# A minibinder against a bacterial VapC toxin

The starting design is a 65-residue helical minibinder, modelled with its second and third helices against a bacterial VapC family toxin from a type II toxin-antitoxin system. All structures here are computed, and every effect on binding is a judgement drawn from a predicted interface, with nothing measured.

Target sequence: MPEIFVDTVAWIALVNTRDSLHEKAKEVFANLRRRNYQFVTTEFVFLEFANALSAPDFRAKAAIFIEGLRKSAEIEIIPASSELFRLGFELYKNRSDKEWSIVDCISFIVMEEMKISEAFTEDHHFEQAGFIKLL

Starting binder: SDEEILKEFAREAYRVVEEEGYEALFKLVEKYKEKYFPGRESLIMSALLVILVGIDEEEILEAEQ

Co-folded model of the target and the binder:
Amino acid sequence: MPEIFVDTVAWIALVNTRDSLHEKAKEVFANLRRRNYQFVTTEFVFLEFANALSAPDFRAKAAIFIEGLRKSAEIEIIPASSELFRLGFELYKNRSDKEWSIVDCISFIVMEEMKISEAFTEDHHFEQAGFIKLL
Amino acid sequence: SDEEILKEFAREAYRVVEEEGYEALFKLVEKYKEKYFPGRESLIMSALLVILVGIDEEEILEAEQ
């Protein structure tokens, strides 16, 4: 079963029909589902996602979307842990030459550990880290 | 059949969201989980994701084949 890592920007683009990337994200997601991809993400990504969609008029949709992600067989959610934070923070600290957020660094750790080469994101930081961007 | 139930869920979900909003959709999801997919909640939750993203209901069924 092929695997792809899903970043915050892709979840936002999928759930927000007014997002400039919505139509492209929808096409990519539908295509990957037809190809039986496993979608991998982290609770740190969910934290970012929920924070971005905190406004009252979007909150209910964001909440039910997270409920859907948590309980779908095609979605794997890596739990937040002190160990993942520590590993991501070490990468963050050691790559002071980059603009990678700590959440990016945690995502890169997960992708390396799981041998995932593809990222569902438009964020060029994933390419800088050696991954293949699908948005 | 599961296919027919998921198609009906999609039609009801689109209507409920349009007429009542996303809070009401939580109740619809619980109804379908309990009555039609006990022990198989992932089927209805996957369909929910497709609906929330705005993918056509026909593609809901392709993931199950």

The binder's third helix lays Leu48, Leu49, Leu52 and Val53 across a hydrophobic patch that includes the target's Leu14, Phe29, Ile64 and Phe65. From the second helix, binder Tyr22, Leu25 and Phe26 cover the stretch from target Ala60 to Ile64. Each mutant is made from the best design so far, the template, and compared with it.

## The hydrophobic centre and its surroundings

What does E19K/L48I/G54L do to the interaction with the target? It is predicted to loosen it greatly, and the binder finds no reliable placement. In the template, binder Glu19 makes no lasting contact, Leu48 rests on target Ile64, and Gly54 grazes target Lys26. A β-branched isoleucine may fit the helix poorly, or leucine may crowd the loop at 54, but the effects cannot be separated.

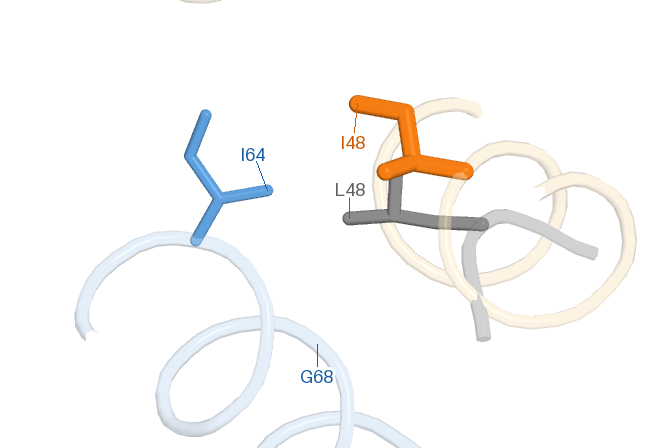
Binder mutation L48I near target Ile64 and Gly68, with the old side chain gray, the new one orange and target residues blue. Dashes in these pictures mark polar contacts in a single prediction; a bond that most other predictions lack is treated as absent in the text.

Does E23Q/L49E/L52A/V53A make this binder stickier? No, it is predicted to be far less sticky, with no dependable position on the target. Binder Leu49 had nestled among target Phe65, Gly68, Leu69 and Ile75, so glutamate brings a charge to an oily site. The alanines also trim binder Leu52 and Val53, both neighbours of target Phe65. Together these changes probably outweigh the mild one at 23.

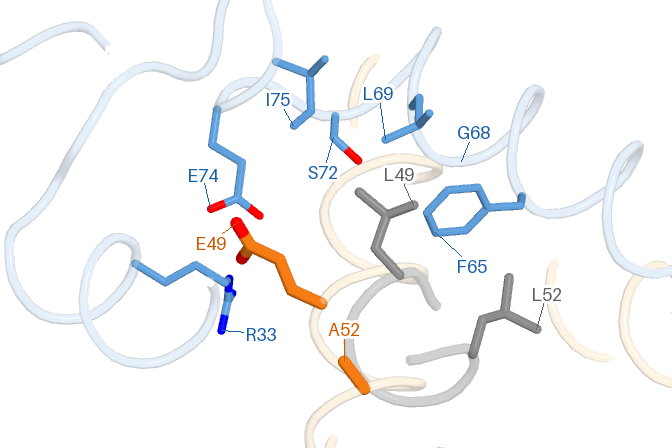
L49E and L52A, laid onto the template's pose, near target Phe65, Gly68, Leu69 and Ile75.

Is binding impaired by E23V/L25D/L49M/A63L? Yes, severely in the prediction, which settles on no clear arrangement. Binder Leu25 had leaned on target Ile64, and aspartate is a poor partner for that hydrocarbon. This is a plausible cause, though binder Leu49 changes too, as do the residues beside target Ala60 and Arg33.

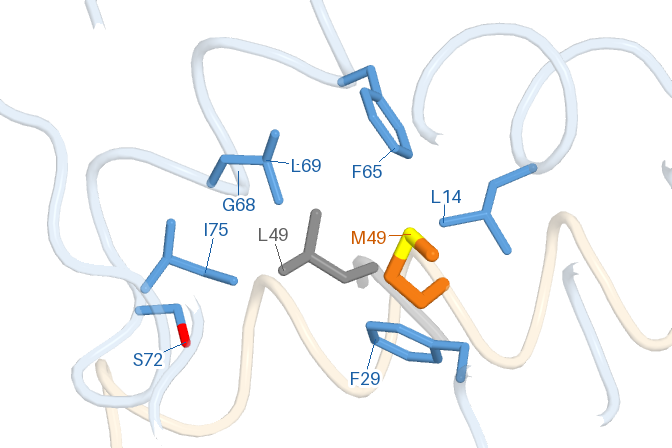
L49M amid target Leu14, Phe29, Phe65, Leu69 and Ile75.

## Along the target helix from Ala60 to Lys71

What is the net effect on binding when the template takes M45Y? A large predicted gain. Binder Met45 lay against target Glu67 and Lys71, with a backbone hydrogen bond to Ser72. Tyrosine keeps all this and also covers target Gly68. Glycine leaves an open spot on a helix, which a flat ring seems well suited to fill. Although binder Tyr22 loses its hydrogen bond to target Lys61 and binder Glu23 eases off target Ala60, this mutant becomes the template.

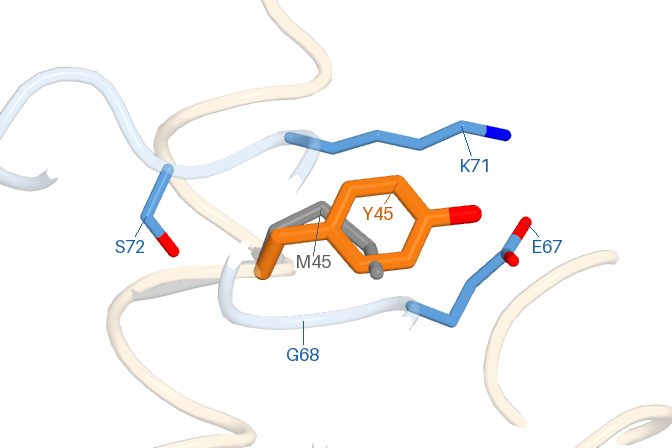
M45Y beside target Glu67, Gly68, Lys71 and Ser72.

Does E23D/L48I/L52F/E59Q disrupt association with the target? Yes, the modelled association suffers badly, and no trustworthy complex emerges. Binder Leu52 had fitted against target Lys61, Ile64 and Phe65, where phenylalanine may be too bulky. But the mutant also reshapes binder Leu48 and removes the charge that let binder Glu59 form a salt bridge with target Arg34, so blame is uncertain.

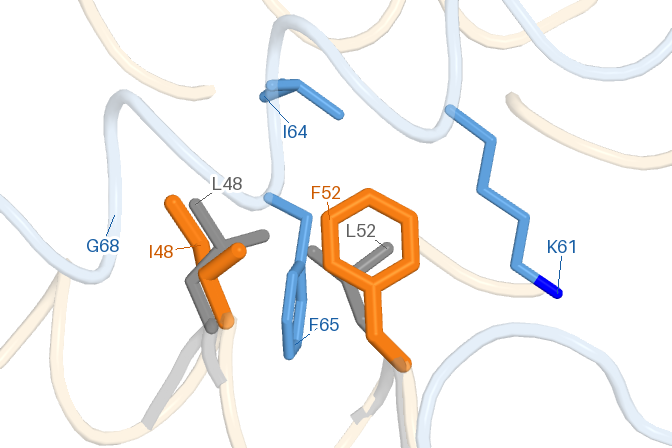
L52F and L48I near target Lys61, Ile64, Phe65 and Gly68.

Might the L52K mutant be expected to bind more poorly? Yes, much poorer binding is expected, and its placement becomes uncertain. Lysine brings a positive charge to where leucine met target Ile64 and Phe65, right beside the target's own Lys61. Both burial of that charge and repulsion are likely costs.

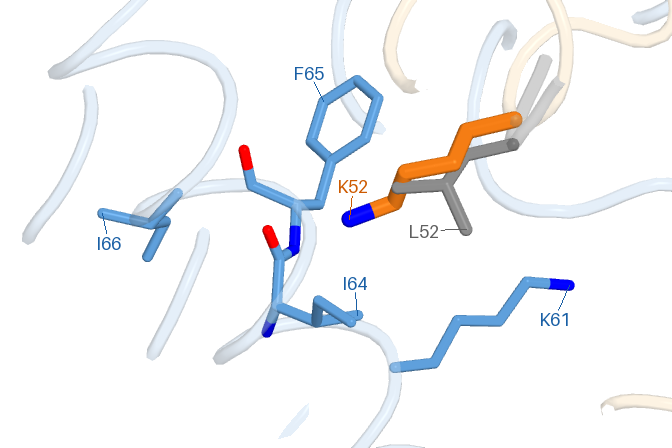
L52K near target Lys61, Ile64, Phe65 and Ile66.

What does F26W do to the interaction? It tightens it, according to the prediction. Binder Phe26 covered target Ala63 and Ile64, and the larger tryptophan holds both while reaching Glu67. Binder Glu23 also returns to target Ala60. The broader ring probably shields more of the helix surface, and Trp26 joins the template.

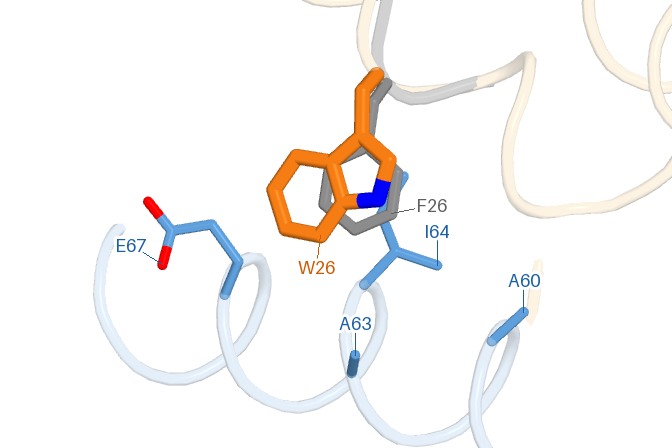
F26W over target Ala60, Ala63, Ile64 and Glu67.

Does L52G make the binder stickier? No, it comes out far less sticky in the model, with no well-defined binding position. Glycine removes the whole side chain that met target Lys61, Ile64 and Phe65. It also favors helices poorly, so it may weaken the binder's third helix as well as leaving a hole.

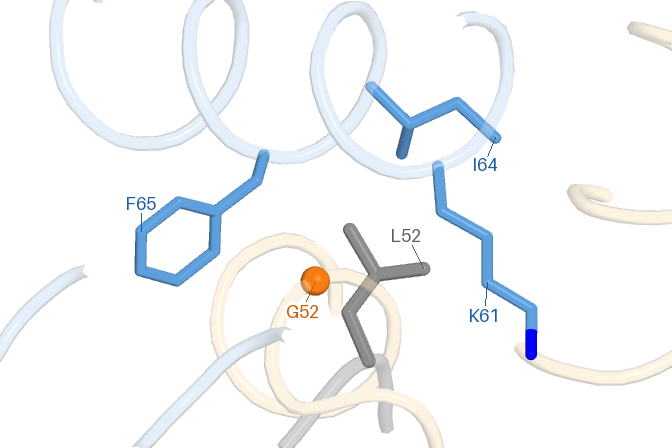
L52G opposite target Lys61, Ile64 and Phe65.

Is binding impaired by W26N/R40K/Y45D/E59D? Yes, the predicted impairment is large. Binder Asn26 hydrogen-bonds to target Glu67 but gives up Ala63. Binder Asp45 retains only target Lys71, while Asp59 loses the salt bridge to target Arg34. Position 40 stays out of contact, and binder Leu49 slips off target Ile75. A new hydrogen bond apparently cannot repay so much lost contact.

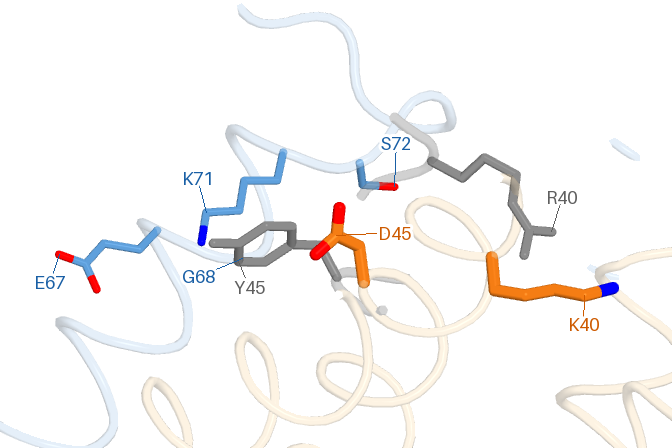
Y45D and R40K, with target Glu67, Gly68, Lys71 and Ser72.

What is the net effect of putting L48Q into the template? A large net loss in computed binding. Glutamine still touches target Ile64, as leucine did, but offers it a polar amide. Nearby, binder Glu23, Trp26 and Tyr45 lose target Ala60, Ala63 and Glu67 respectively, although binder Leu49 picks up target Phe29. Leu48 seems to support the fit of its neighbours too.

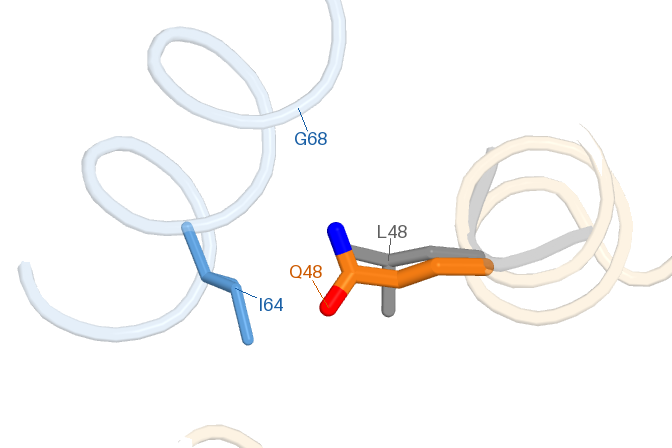
L48Q beside target Ile64 and Gly68.

Does L52N disrupt the association? Yes, it is predicted to be heavily disrupted, leaving no convincing docked structure. Asparagine has a branched shape somewhat like leucine's, but target Ile64 and Phe65 offer its amide no side-chain hydrogen bonds. Shape without hydrophobicity appears insufficient here.

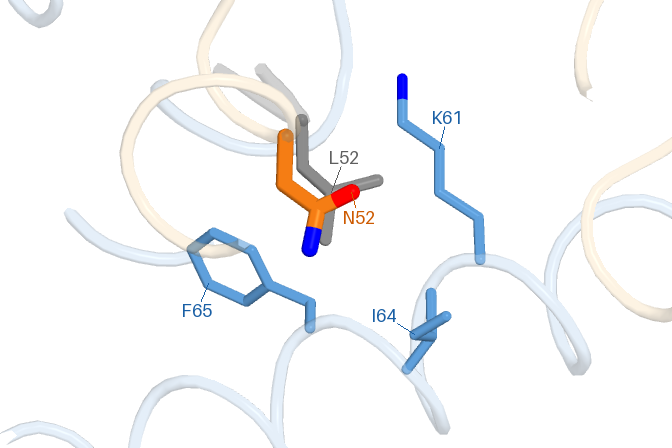
L52N facing target Lys61, Ile64 and Phe65.

## Around the target's Phe29 and Phe65

Might L49F/G54S/E59D be expected to bind more poorly? Yes, it should bind far more poorly. Binder Phe49 reaches target Leu14 and Phe29 but leaves Gly68 and Ile75, and neither Ser54 nor Asp59 holds a steady contact, so the salt bridge to target Arg34 goes. The whole binder shifts, with its Trp26 sliding from target Ala63 toward Gly68 and Lys71. The larger ring at 49 may force this move, though it is not tested alone.

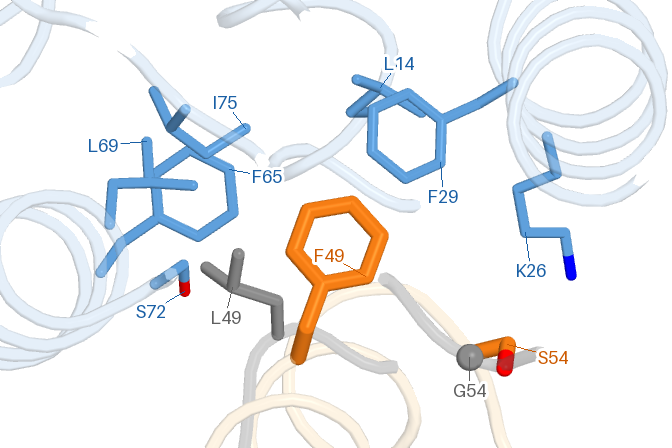
L49F and G54S near target Leu14, Lys26, Phe29, Phe65 and Leu69.

What does L52A do to the interaction? It loosens it in the prediction, though less drastically than lysine, glycine or asparagine did. Alanine keeps the backbone hydrogen bond to target Lys61 and still touches Phe65, but no longer packs against Lys61 or Ile64. Among other small adjustments, binder Val53 loses its backbone hydrogen bond to target His22. Being nonpolar and helix-friendly, alanine probably preserves the arrangement while underfilling the site.

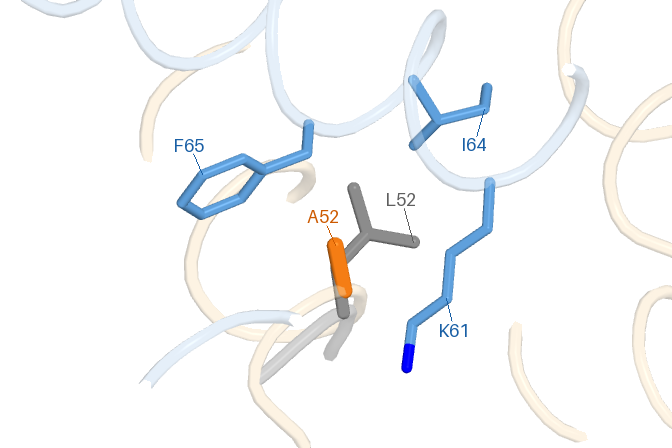
L52A opposite target Lys61, Ile64 and Phe65.

Does V50L/I55F/E64L make the binder stickier? Yes, it is predicted to be stickier. Binder Val50 only brushed target Arg33, whereas Leu50 lies against target Phe29. Binder Phe55 gives up Phe29 but keeps target Lys26 and Ala30, and the new binder Leu64 just reaches Arg33. Hydrogen bonds appear from binder Gly54's backbone to target Lys26 and from binder Ser42 to target Ala73's backbone. The Arg34 salt bridge and binder Tyr45's contact with target Glu67 are lost. No one mutation can claim the gain, and all three enter the template.

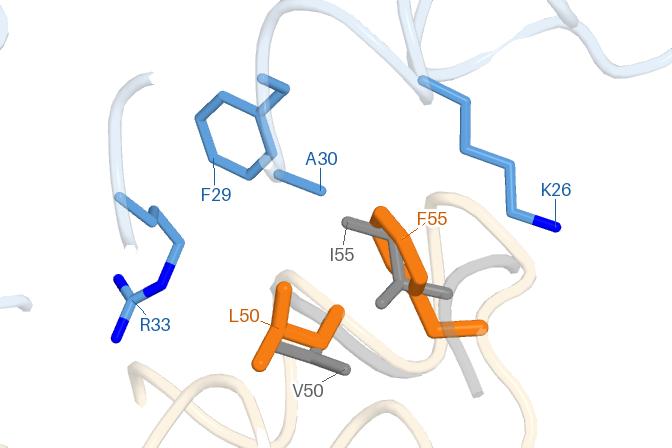
I55F and V50L along target Lys26, Phe29, Ala30 and Arg33.

## The outer surface and the flanks of the patch

Is binding impaired by E62K? No, predicted binding is preserved at about the same level. Neither glutamate nor lysine at binder position 62 keeps a contact with the target, which probably explains why reversing the charge matters so little. The template keeps Glu62.

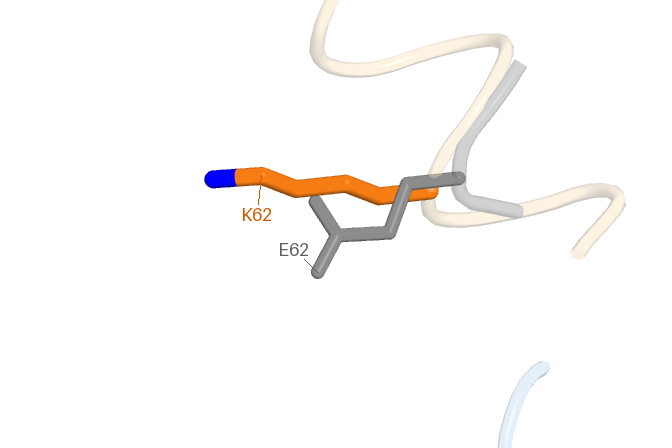
E62K, with no target residue close enough to be drawn.

What is the net effect of E3K/K7R/I44V/V53M? A net gain in modelled binding. Binder positions 3, 7 and 44 have no stable target contact before or after. Met53 keeps target Leu14 and the backbone hydrogen bond to His22, and trades Lys26 for Phe29 and Phe65. Binder Tyr45 regains target Glu67, while binder Ser42 loses its hydrogen bond. A flexible methionine reaching these aromatic rings is the likeliest explanation, though it is not isolated, and all four mutations are kept.

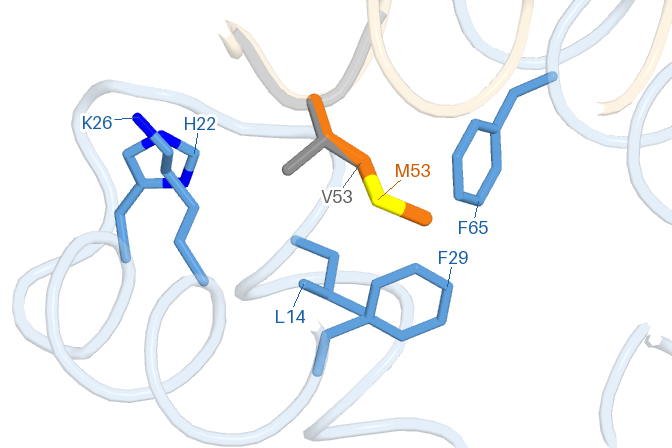
V53M among target Leu14, His22, Lys26, Phe29 and Phe65.

Does Y45G disrupt the association? Yes, the predicted association is much weaker. The backbone hydrogen bond to target Ser72 survives, but the packing against Glu67, Gly68 and Lys71 vanishes with the ring. This suggests that the side chain supplies much of the position's value, and Tyr45 stays.

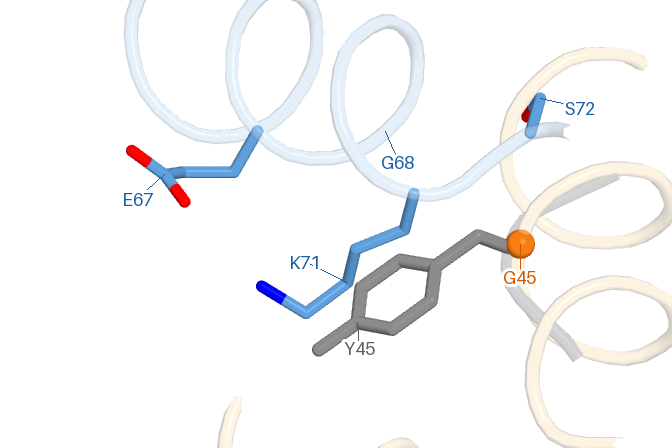
Y45G beside target Glu67, Gly68, Lys71 and Ser72.

## The whole interface

The best design carries E3K/K7R/F26W/I44V/M45Y/V50L/V53M/I55F/E64L. It is predicted to bind far better than the starting design, with a confidently modelled interface.

Final binder: SDKEILREFAREAYRVVEEEGYEALWKLVEKYKEKYFPGRESLVYSALLLILMGFDEEEILEALQ

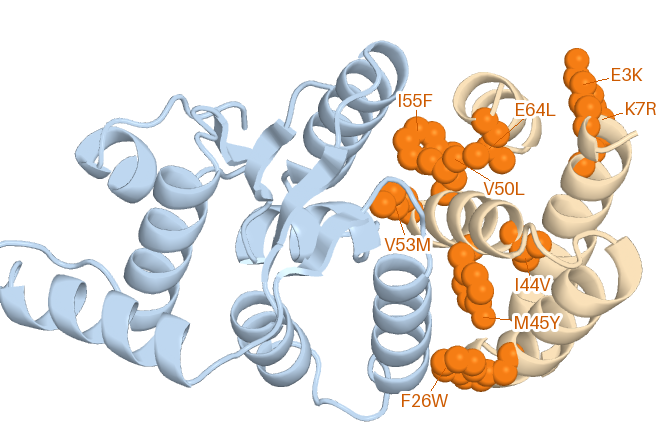
The final complex, with the target pale blue, the binder pale orange and side chains that differ from the start as orange spheres.

The predictions favor a closely fitted hydrophobic centre. Leucine is preferred at binder position 52, against target Lys61, Ile64 and Phe65, and at 48, against Ile64. Leucines at binder 25 and 49 also look worth keeping, though they were only changed in combination.

Beside that centre, the predictions favor broad aromatic rings along the target helix: binder Tyr45 over target Glu67, Gly68 and Lys71, and binder Trp26 over target Ala63, Ile64 and Glu67. On the other flank, binder Leu50, Met53 and Phe55 give nonpolar cover to target Leu14, Lys26, Phe29 and Ala30, with support only from combined mutations. Hydrogen bonds to target His22, Lys61, Ser72 and Glu74 persist from the starting design, whereas the Arg34 salt bridge appears dispensable.

The predictions argue against charged or polar side chains in the centre, against shrinking binder positions 45 or 52, and, more tentatively, against bulky rings at binder 49 or 52.